# Antibody substitutions at the surface of a DUF503 protein

The target, a bacterial DUF503 domain-containing protein: MASTVAVGVARVVLHLPESGSLKSKRQVISGLLRRVRAEFQVAAAEVGERDRWQLAELAIACVSADGRHADEVLAAALAYIETHSAGARITDVSTELVRL

The starting antibody Fv: VH: QVQLQESGPGLVKPSETLSLTCTVSGFPVSGSFWHWVRQAPGKGLEWLGVIDFKGKTNYNTPFTSRLTISVDTSKNQFSLKLSSVTAADTAVYYCARLSLKGGSHWGQGTLVTVSS VL: EIVLTQSPDFQSVTPKEKVTITCRASQSIGEILHWYQQKPDQSPKLLIKHANTLLSGIPSRFSGSGSGTDFTLTINSLEAEDAATYYCQQDYEYPYTFGQGTKLEIK

The site lay mostly on the target's strands, where hydrophobic Val13, Leu55, Ile90 and Val93 mingled with polar or charged Arg11, His15, Arg89, Asp92 and Ser94. Target residues Leu78 and Glu82 added helical surface, and Pro17, Glu49 and Arg52 lay in loops. Numbering is sequential along each chain and follows no antibody scheme.

All structures and binding effects came from building and scoring computer models, and none was measured. A script chose the substitutions, and each design was compared with the baseline, the best sequence up to that point.

## The loops of both chains

Heavy-chain S99I with light-chain G30R was disfavored by the calculation. It put a branched hydrocarbon in place of a small hydroxyl side chain in CDR-H3, and a long cation in place of glycine in CDR-L1. Neither this design nor the starting Fv could be placed reliably on the target, so no contact explained the result.

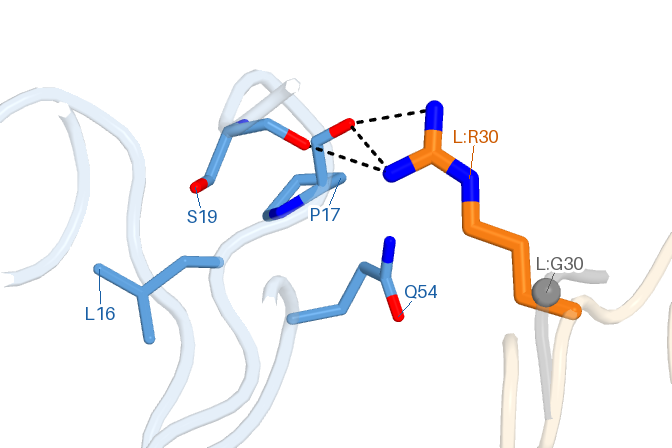
Light-chain G30R, with the old residue in gray, the new one in orange, and target Leu16, Pro17, Ser19 and Gln54 in blue. Throughout, dashed lines are the polar contacts of just the one model drawn; some don't hold up in repeat predictions, and the text doesn't count them.

Heavy-chain K101H with light-chain H50Y was inferior by the score. CDR-H3 traded a flexible cation for a mostly neutral ring, while CDR-L2 gained a larger aromatic group. The binding geometry remained uncertain.

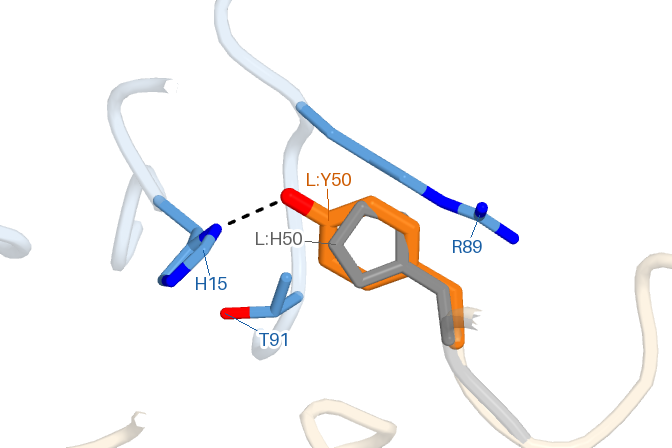
Light-chain H50Y with target His15, Arg89 and Thr91, the old binder overlaid on the new pose.

Heavy-chain G31D/S99A was computed to be unfavorable. It added a negative charge to CDR-H1 and removed a hydroxyl from CDR-H3. Replacing glycine can restrict a loop's backbone, but the models were too uncertain to show whether that mattered.

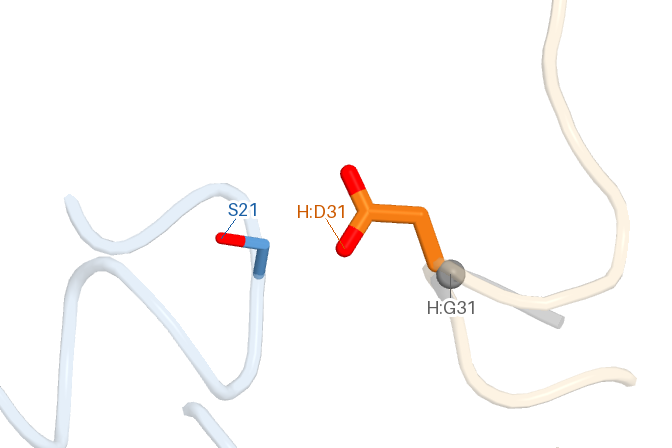
Heavy-chain G31D with target Ser21, the old binder overlaid on the new pose.

The calculation disfavored heavy-chain F53R with light-chain Y96W. A hydrophobic ring in CDR-H2 became a charged side chain, and a CDR-L3 phenol became a bulkier indole. There were no dependable contacts to compare.

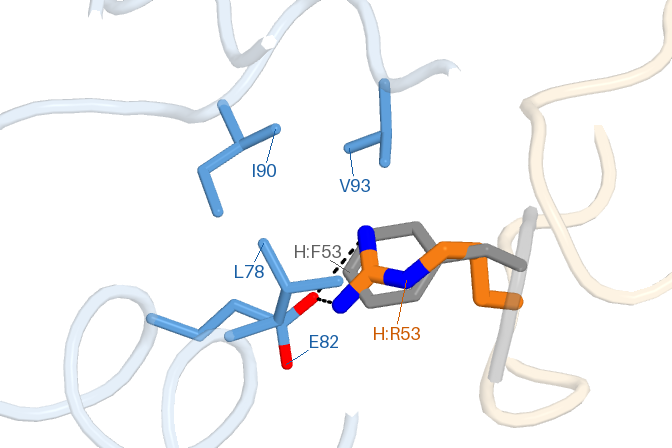
Heavy-chain F53R with target Leu78, Glu82, Ile90 and Val93.

Heavy-chain F33T with light-chain Y92L was inferior to the baseline by the score. CDR-H1 and CDR-L3 each gave up an aromatic ring. Such rings offer broad packing surfaces, though without a settled pose that explanation was only a conjecture.

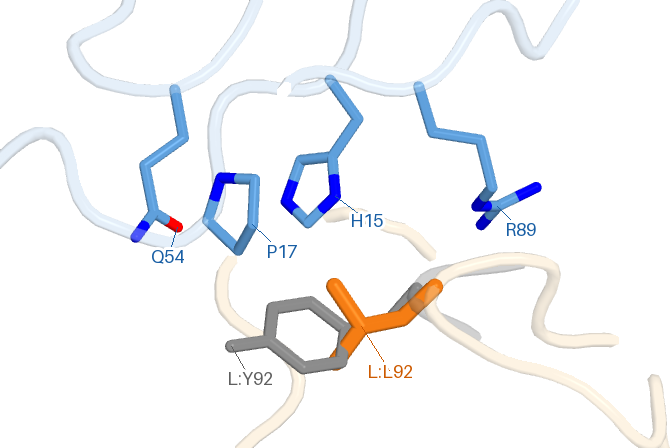
Light-chain Y92L with target His15, Pro17, Gln54 and Arg89.

Light-chain E31M/Y92Q was computed to be unfavorable. It removed a CDR-L1 carboxylate and replaced the CDR-L3 ring with a flexible amide, again with no reliable placement. Both designs lacking light-chain Tyr92 had fallen behind, but each carried a second substitution that could have been responsible.

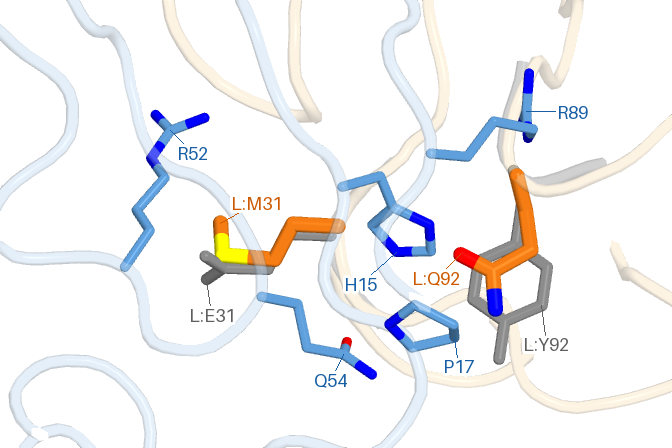
Light-chain E31M/Y92Q with target His15, Pro17, Arg52, Gln54 and Arg89.

Heavy-chain F27Y/R97S was about level with the baseline by the score and was not retained. Adding a hydroxyl in CDR-H1 and removing a cation at the base of CDR-H3 left the pose unresolved. The two changes may have been minor or may have offset each other.

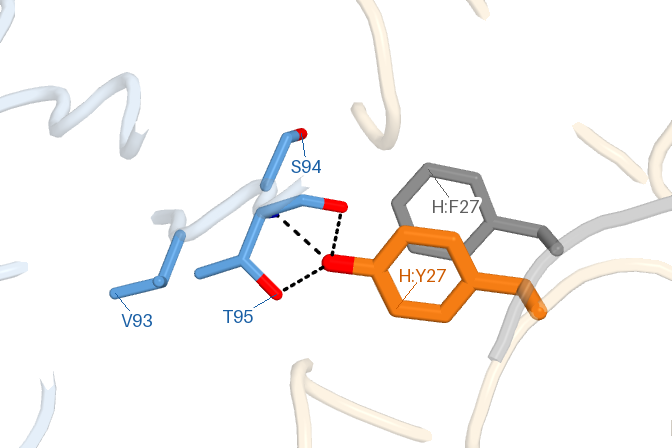
Heavy-chain F27Y with target Val93, Ser94 and Thr95.

Heavy-chain S32W/F33Y was disfavored by the calculation. Two neighboring CDR-H1 side chains grew, one to a large indole and the other by a hydroxyl. Crowding was possible, but no trustworthy contacts were available to confirm it.

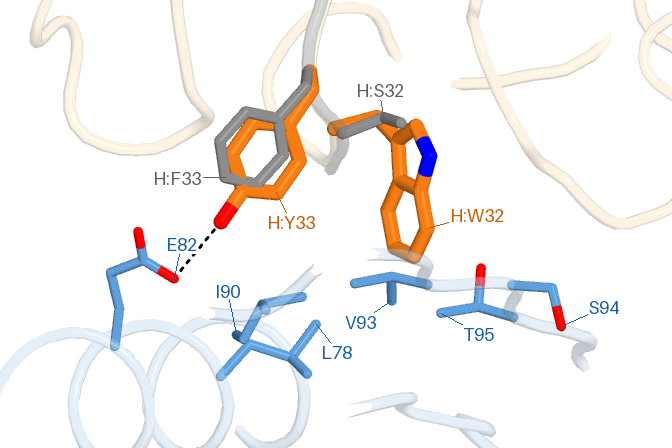
Heavy-chain S32W/F33Y with target Leu78, Glu82, Ile90 and Val93, the old binder overlaid on the new pose.

Heavy-chain F33A with light-chain Y94F was computed to be unfavorable. The CDR-H1 side chain shrank to a methyl group, CDR-L3 lost a hydroxyl, and placement stayed uncertain. Threonine, tyrosine and alanine had now all replaced heavy-chain Phe33 in inferior designs, suggesting a preference for phenylalanine, although none was tested alone.

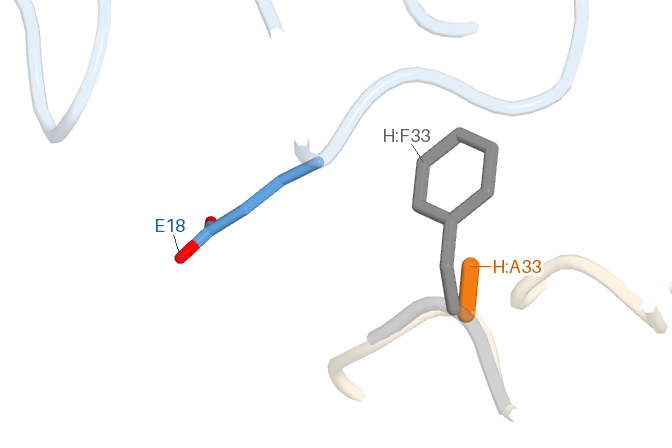
Heavy-chain F33A with target Glu18, the old binder overlaid on the new pose.

## CDR-H3, its neighboring loops and the target strands

Heavy-chain K101I/G102D was strongly favored by the calculation and replaced the starting Fv as the baseline. With lysine and glycine at these CDR-H3 positions, the antibody had lacked a reliable pose. Now heavy-chain Ile101 lay against target Arg11, Val13, Asp92, Val93 and Ser94 and made a backbone hydrogen bond to Asp92. Heavy-chain Asp102 hydrogen-bonded to target Ser94.

Isoleucine plausibly suited the valines and the hydrocarbon stem of target Arg11, whereas lysine would have brought like charges together. Aspartate supplied a hydrogen-bond acceptor that glycine's lack of a side chain had ruled out. Because the substitutions arrived together, the gain belonged to the pair.

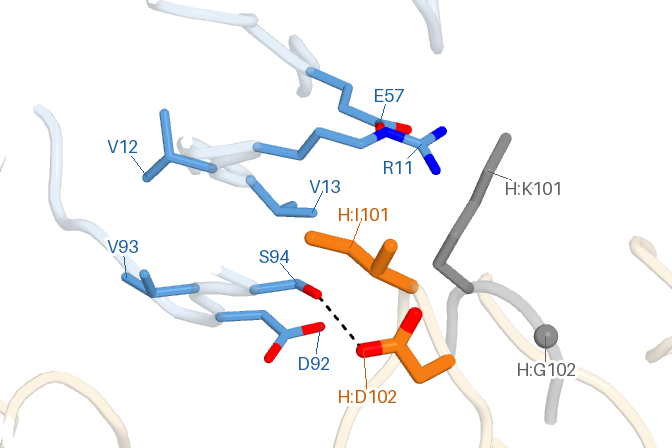
Heavy-chain K101I/G102D with target Arg11, Val13, Asp92, Val93 and Ser94.

Light-chain Y94L/Y96I was inferior by the score. In CDR-L3, position 94 only grazed target Arg89, whether it held tyrosine or leucine. Light-chain Tyr96, however, had hydrogen-bonded to that arginine, and isoleucine made no lasting target contact. Losing this polar link was the likelier cause, since a hydrocarbon side chain cannot stand in for a hydroxyl.

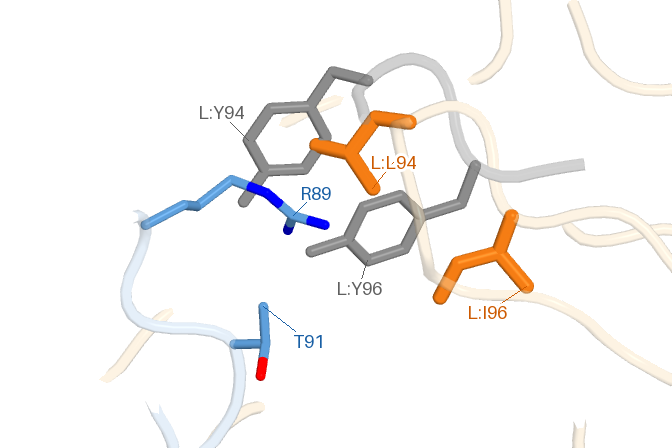
Light-chain Y94L/Y96I with target Arg89 and Thr91.

Heavy-chain I101T with light-chain N52Y was computed to be highly unfavorable. The threonine gave up isoleucine's strand packing and backbone hydrogen bond, merely brushing target Pro17. In CDR-L2, the asparagine's hydrogen bond to target Arg52 gave way to a glancing contact between tyrosine and target Arg89. The antibody shifted, and heavy-chain Leu100 also lost its backbone hydrogen bond to target Asp92. Either reduced hydrophobic surface in CDR-H3 or added bulk in CDR-L2 could have driven the movement.

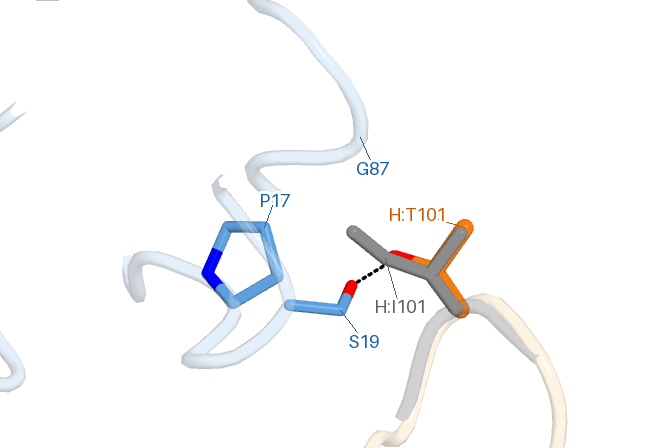
Heavy-chain I101T with target Pro17, Ser19 and Gly87, the old binder overlaid on the new pose.

The calculation strongly disfavored heavy-chain K54E/D102N. In the baseline, Lys54 of CDR-H2 formed a salt bridge with target Glu82, and heavy-chain Asp102 hydrogen-bonded to target Ser94. The variant could no longer be positioned with confidence. Setting one glutamate opposite another probably turned attraction into repulsion, although neutralizing the CDR-H3 aspartate may also have contributed.

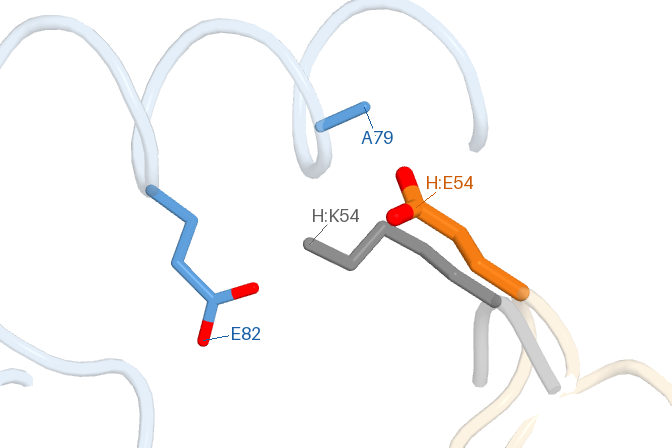
Heavy-chain K54E with target Ala79 and Glu82, the variant overlaid on the earlier design's pose.

## Around target Asp92 and the flanking CDR1 loops

Heavy-chain F27I/L100T was superior by the score and became the baseline. Phe27 in CDR-H1 had only skimmed target Thr95, and isoleucine made no persistent contact. In CDR-H3, Thr100 kept the backbone hydrogen bond that leucine had made to target Asp92. These contacts did not explain the gain. A smaller, polar, beta-branched residue may have suited the loop beside the strand, but an indirect effect from CDR-H1 was also possible.

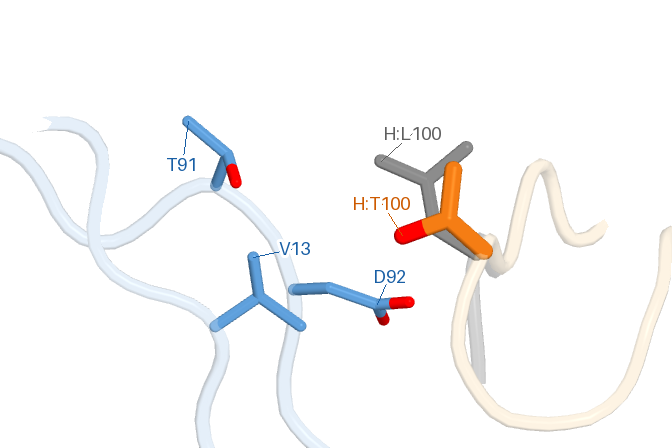
Heavy-chain L100T with target Val13, Thr91 and Asp92.

Heavy-chain T100N with light-chain Y96W was disfavored by the calculation. Asparagine preserved the backbone hydrogen bond to target Asp92, as leucine and threonine had. Tryptophan lost tyrosine's hydrogen bond to target Arg89 and found no stable contact in its place. This echoed light-chain Y96I and suggested that the position of the tyrosine hydroxyl mattered more than bulk or aromaticity.

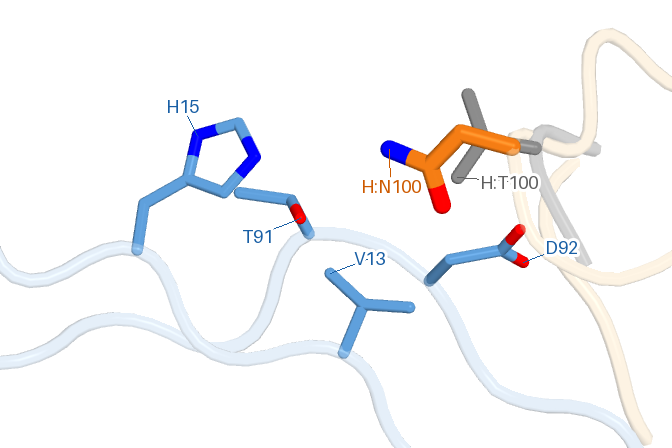
Heavy-chain T100N with target Val13, His15, Thr91 and Asp92.

Heavy-chain G31Y/K54Y was computed to be unfavorable. Gly31 in CDR-H1 had lightly touched target Val93, Ser94 and Thr95, whereas tyrosine rested against target Asp71 and Thr95 and hydrogen-bonded to Asp71. In CDR-H2, Tyr54 packed against target Ala79 and Glu82 and hydrogen-bonded to the target backbone at Leu78 and Ala79. Light-chain Tyr94 also gained packing against target Arg89.

The salt bridge to target Glu82 was gone, however. Its loss, or the loss of glycine's backbone freedom, may have outweighed the additions. More contacts did not guarantee stronger predicted binding.

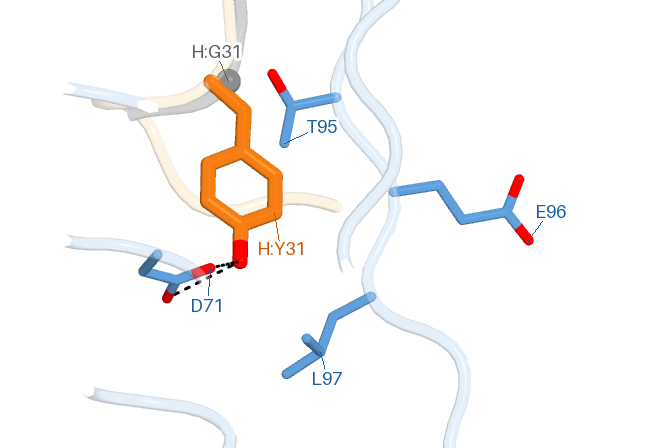
Heavy-chain G31Y with target Asp71, Thr95, Glu96 and Leu97.

Heavy-chain S99F with light-chain I32L was inferior by the score. In CDR-L1, leucine met target His15 and Leu55 just as isoleucine had. In CDR-H3, serine's hydrogen bond to target Asp92 was replaced by a marginal contact from phenylalanine. Heavy-chain Ile101 gained packing against target Glu57 but lost it against Asp92, and heavy-chain Asp102 lost its hydrogen bond to target Ser94. The large nonpolar ring probably suited the carboxylate poorly and disturbed the adjoining loop.

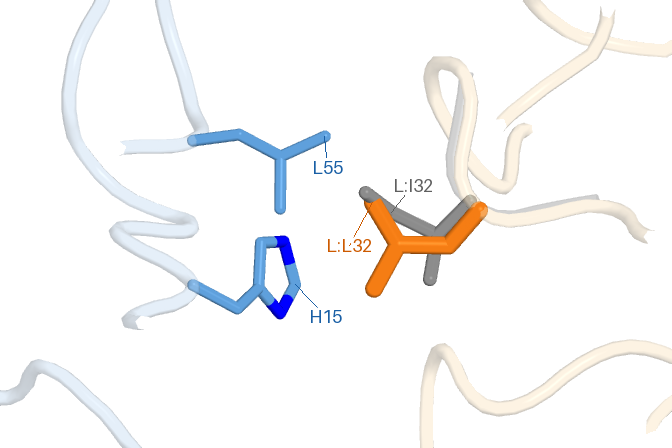
Light-chain I32L with target His15 and Leu55.

## The interface as a whole

The best design overall carried heavy-chain F27I/L100T/K101I/G102D and an unchanged light chain. It was far superior to the start by the score, and its interface was predicted with moderate confidence.

Its sequence: VH: QVQLQESGPGLVKPSETLSLTCTVSGIPVSGSFWHWVRQAPGKGLEWLGVIDFKGKTNYNTPFTSRLTISVDTSKNQFSLKLSSVTAADTAVYYCARLSTIDGSHWGQGTLVTVSS VL: EIVLTQSPDFQSVTPKEKVTITCRASQSIGEILHWYQQKPDQSPKLLIKHANTLLSGIPSRFSGSGSGTDFTLTINSLEAEDAATYYCQQDYEYPYTFGQGTKLEIK

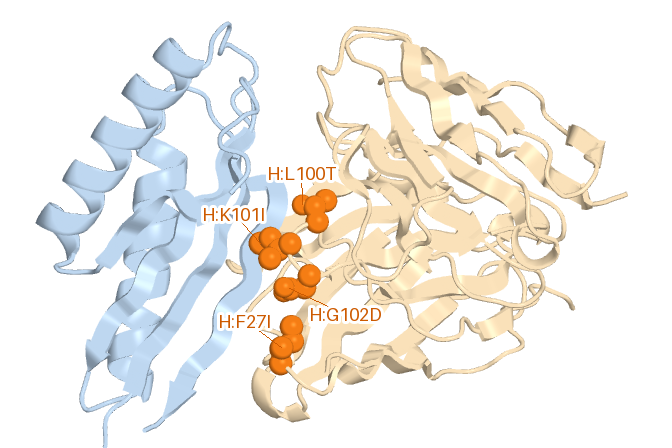
The final complex, with the target in pale blue, the binder in pale orange and the side chains that differ from the start as orange spheres.

The predictions favored a CDR-H3 fitted to the target strand around Asp92, with hydrophobic heavy-chain Ile101 followed by acidic Asp102. In the final model, that aspartate formed a salt bridge with target Arg11 as well as its hydrogen bond to Ser94. Small, polar heavy-chain Ser99 bonded to target Asp92, and heavy-chain Thr100 added a backbone bond. Heavy-chain Arg97 also reached target Ser94, though its importance was not established.

Beside this loop, the modelled interface used aromatic heavy-chain Phe33 and Phe53 to cover target Ile90 and Val93, and cationic heavy-chain Lys54 to pair with target Glu82. Light-chain Tyr96 offered a hydrogen bond to target Arg89, while light-chain Ile32 and Tyr92 supplied packing around target His15. Polar light-chain Glu31, Asn52 and Thr53 engaged target Arg52.

Since every substitution was tested with a partner, preferences at single positions remained inferences. Within that limit, the predictions favored keeping these matched charges, hydroxyls and hydrophobic surfaces. They argued against polar residues at heavy-chain 101, nonpolar ones at heavy-chain 99, loss of the positive charge at heavy-chain 54, and replacement of heavy-chain Phe33 or light-chain Tyr96.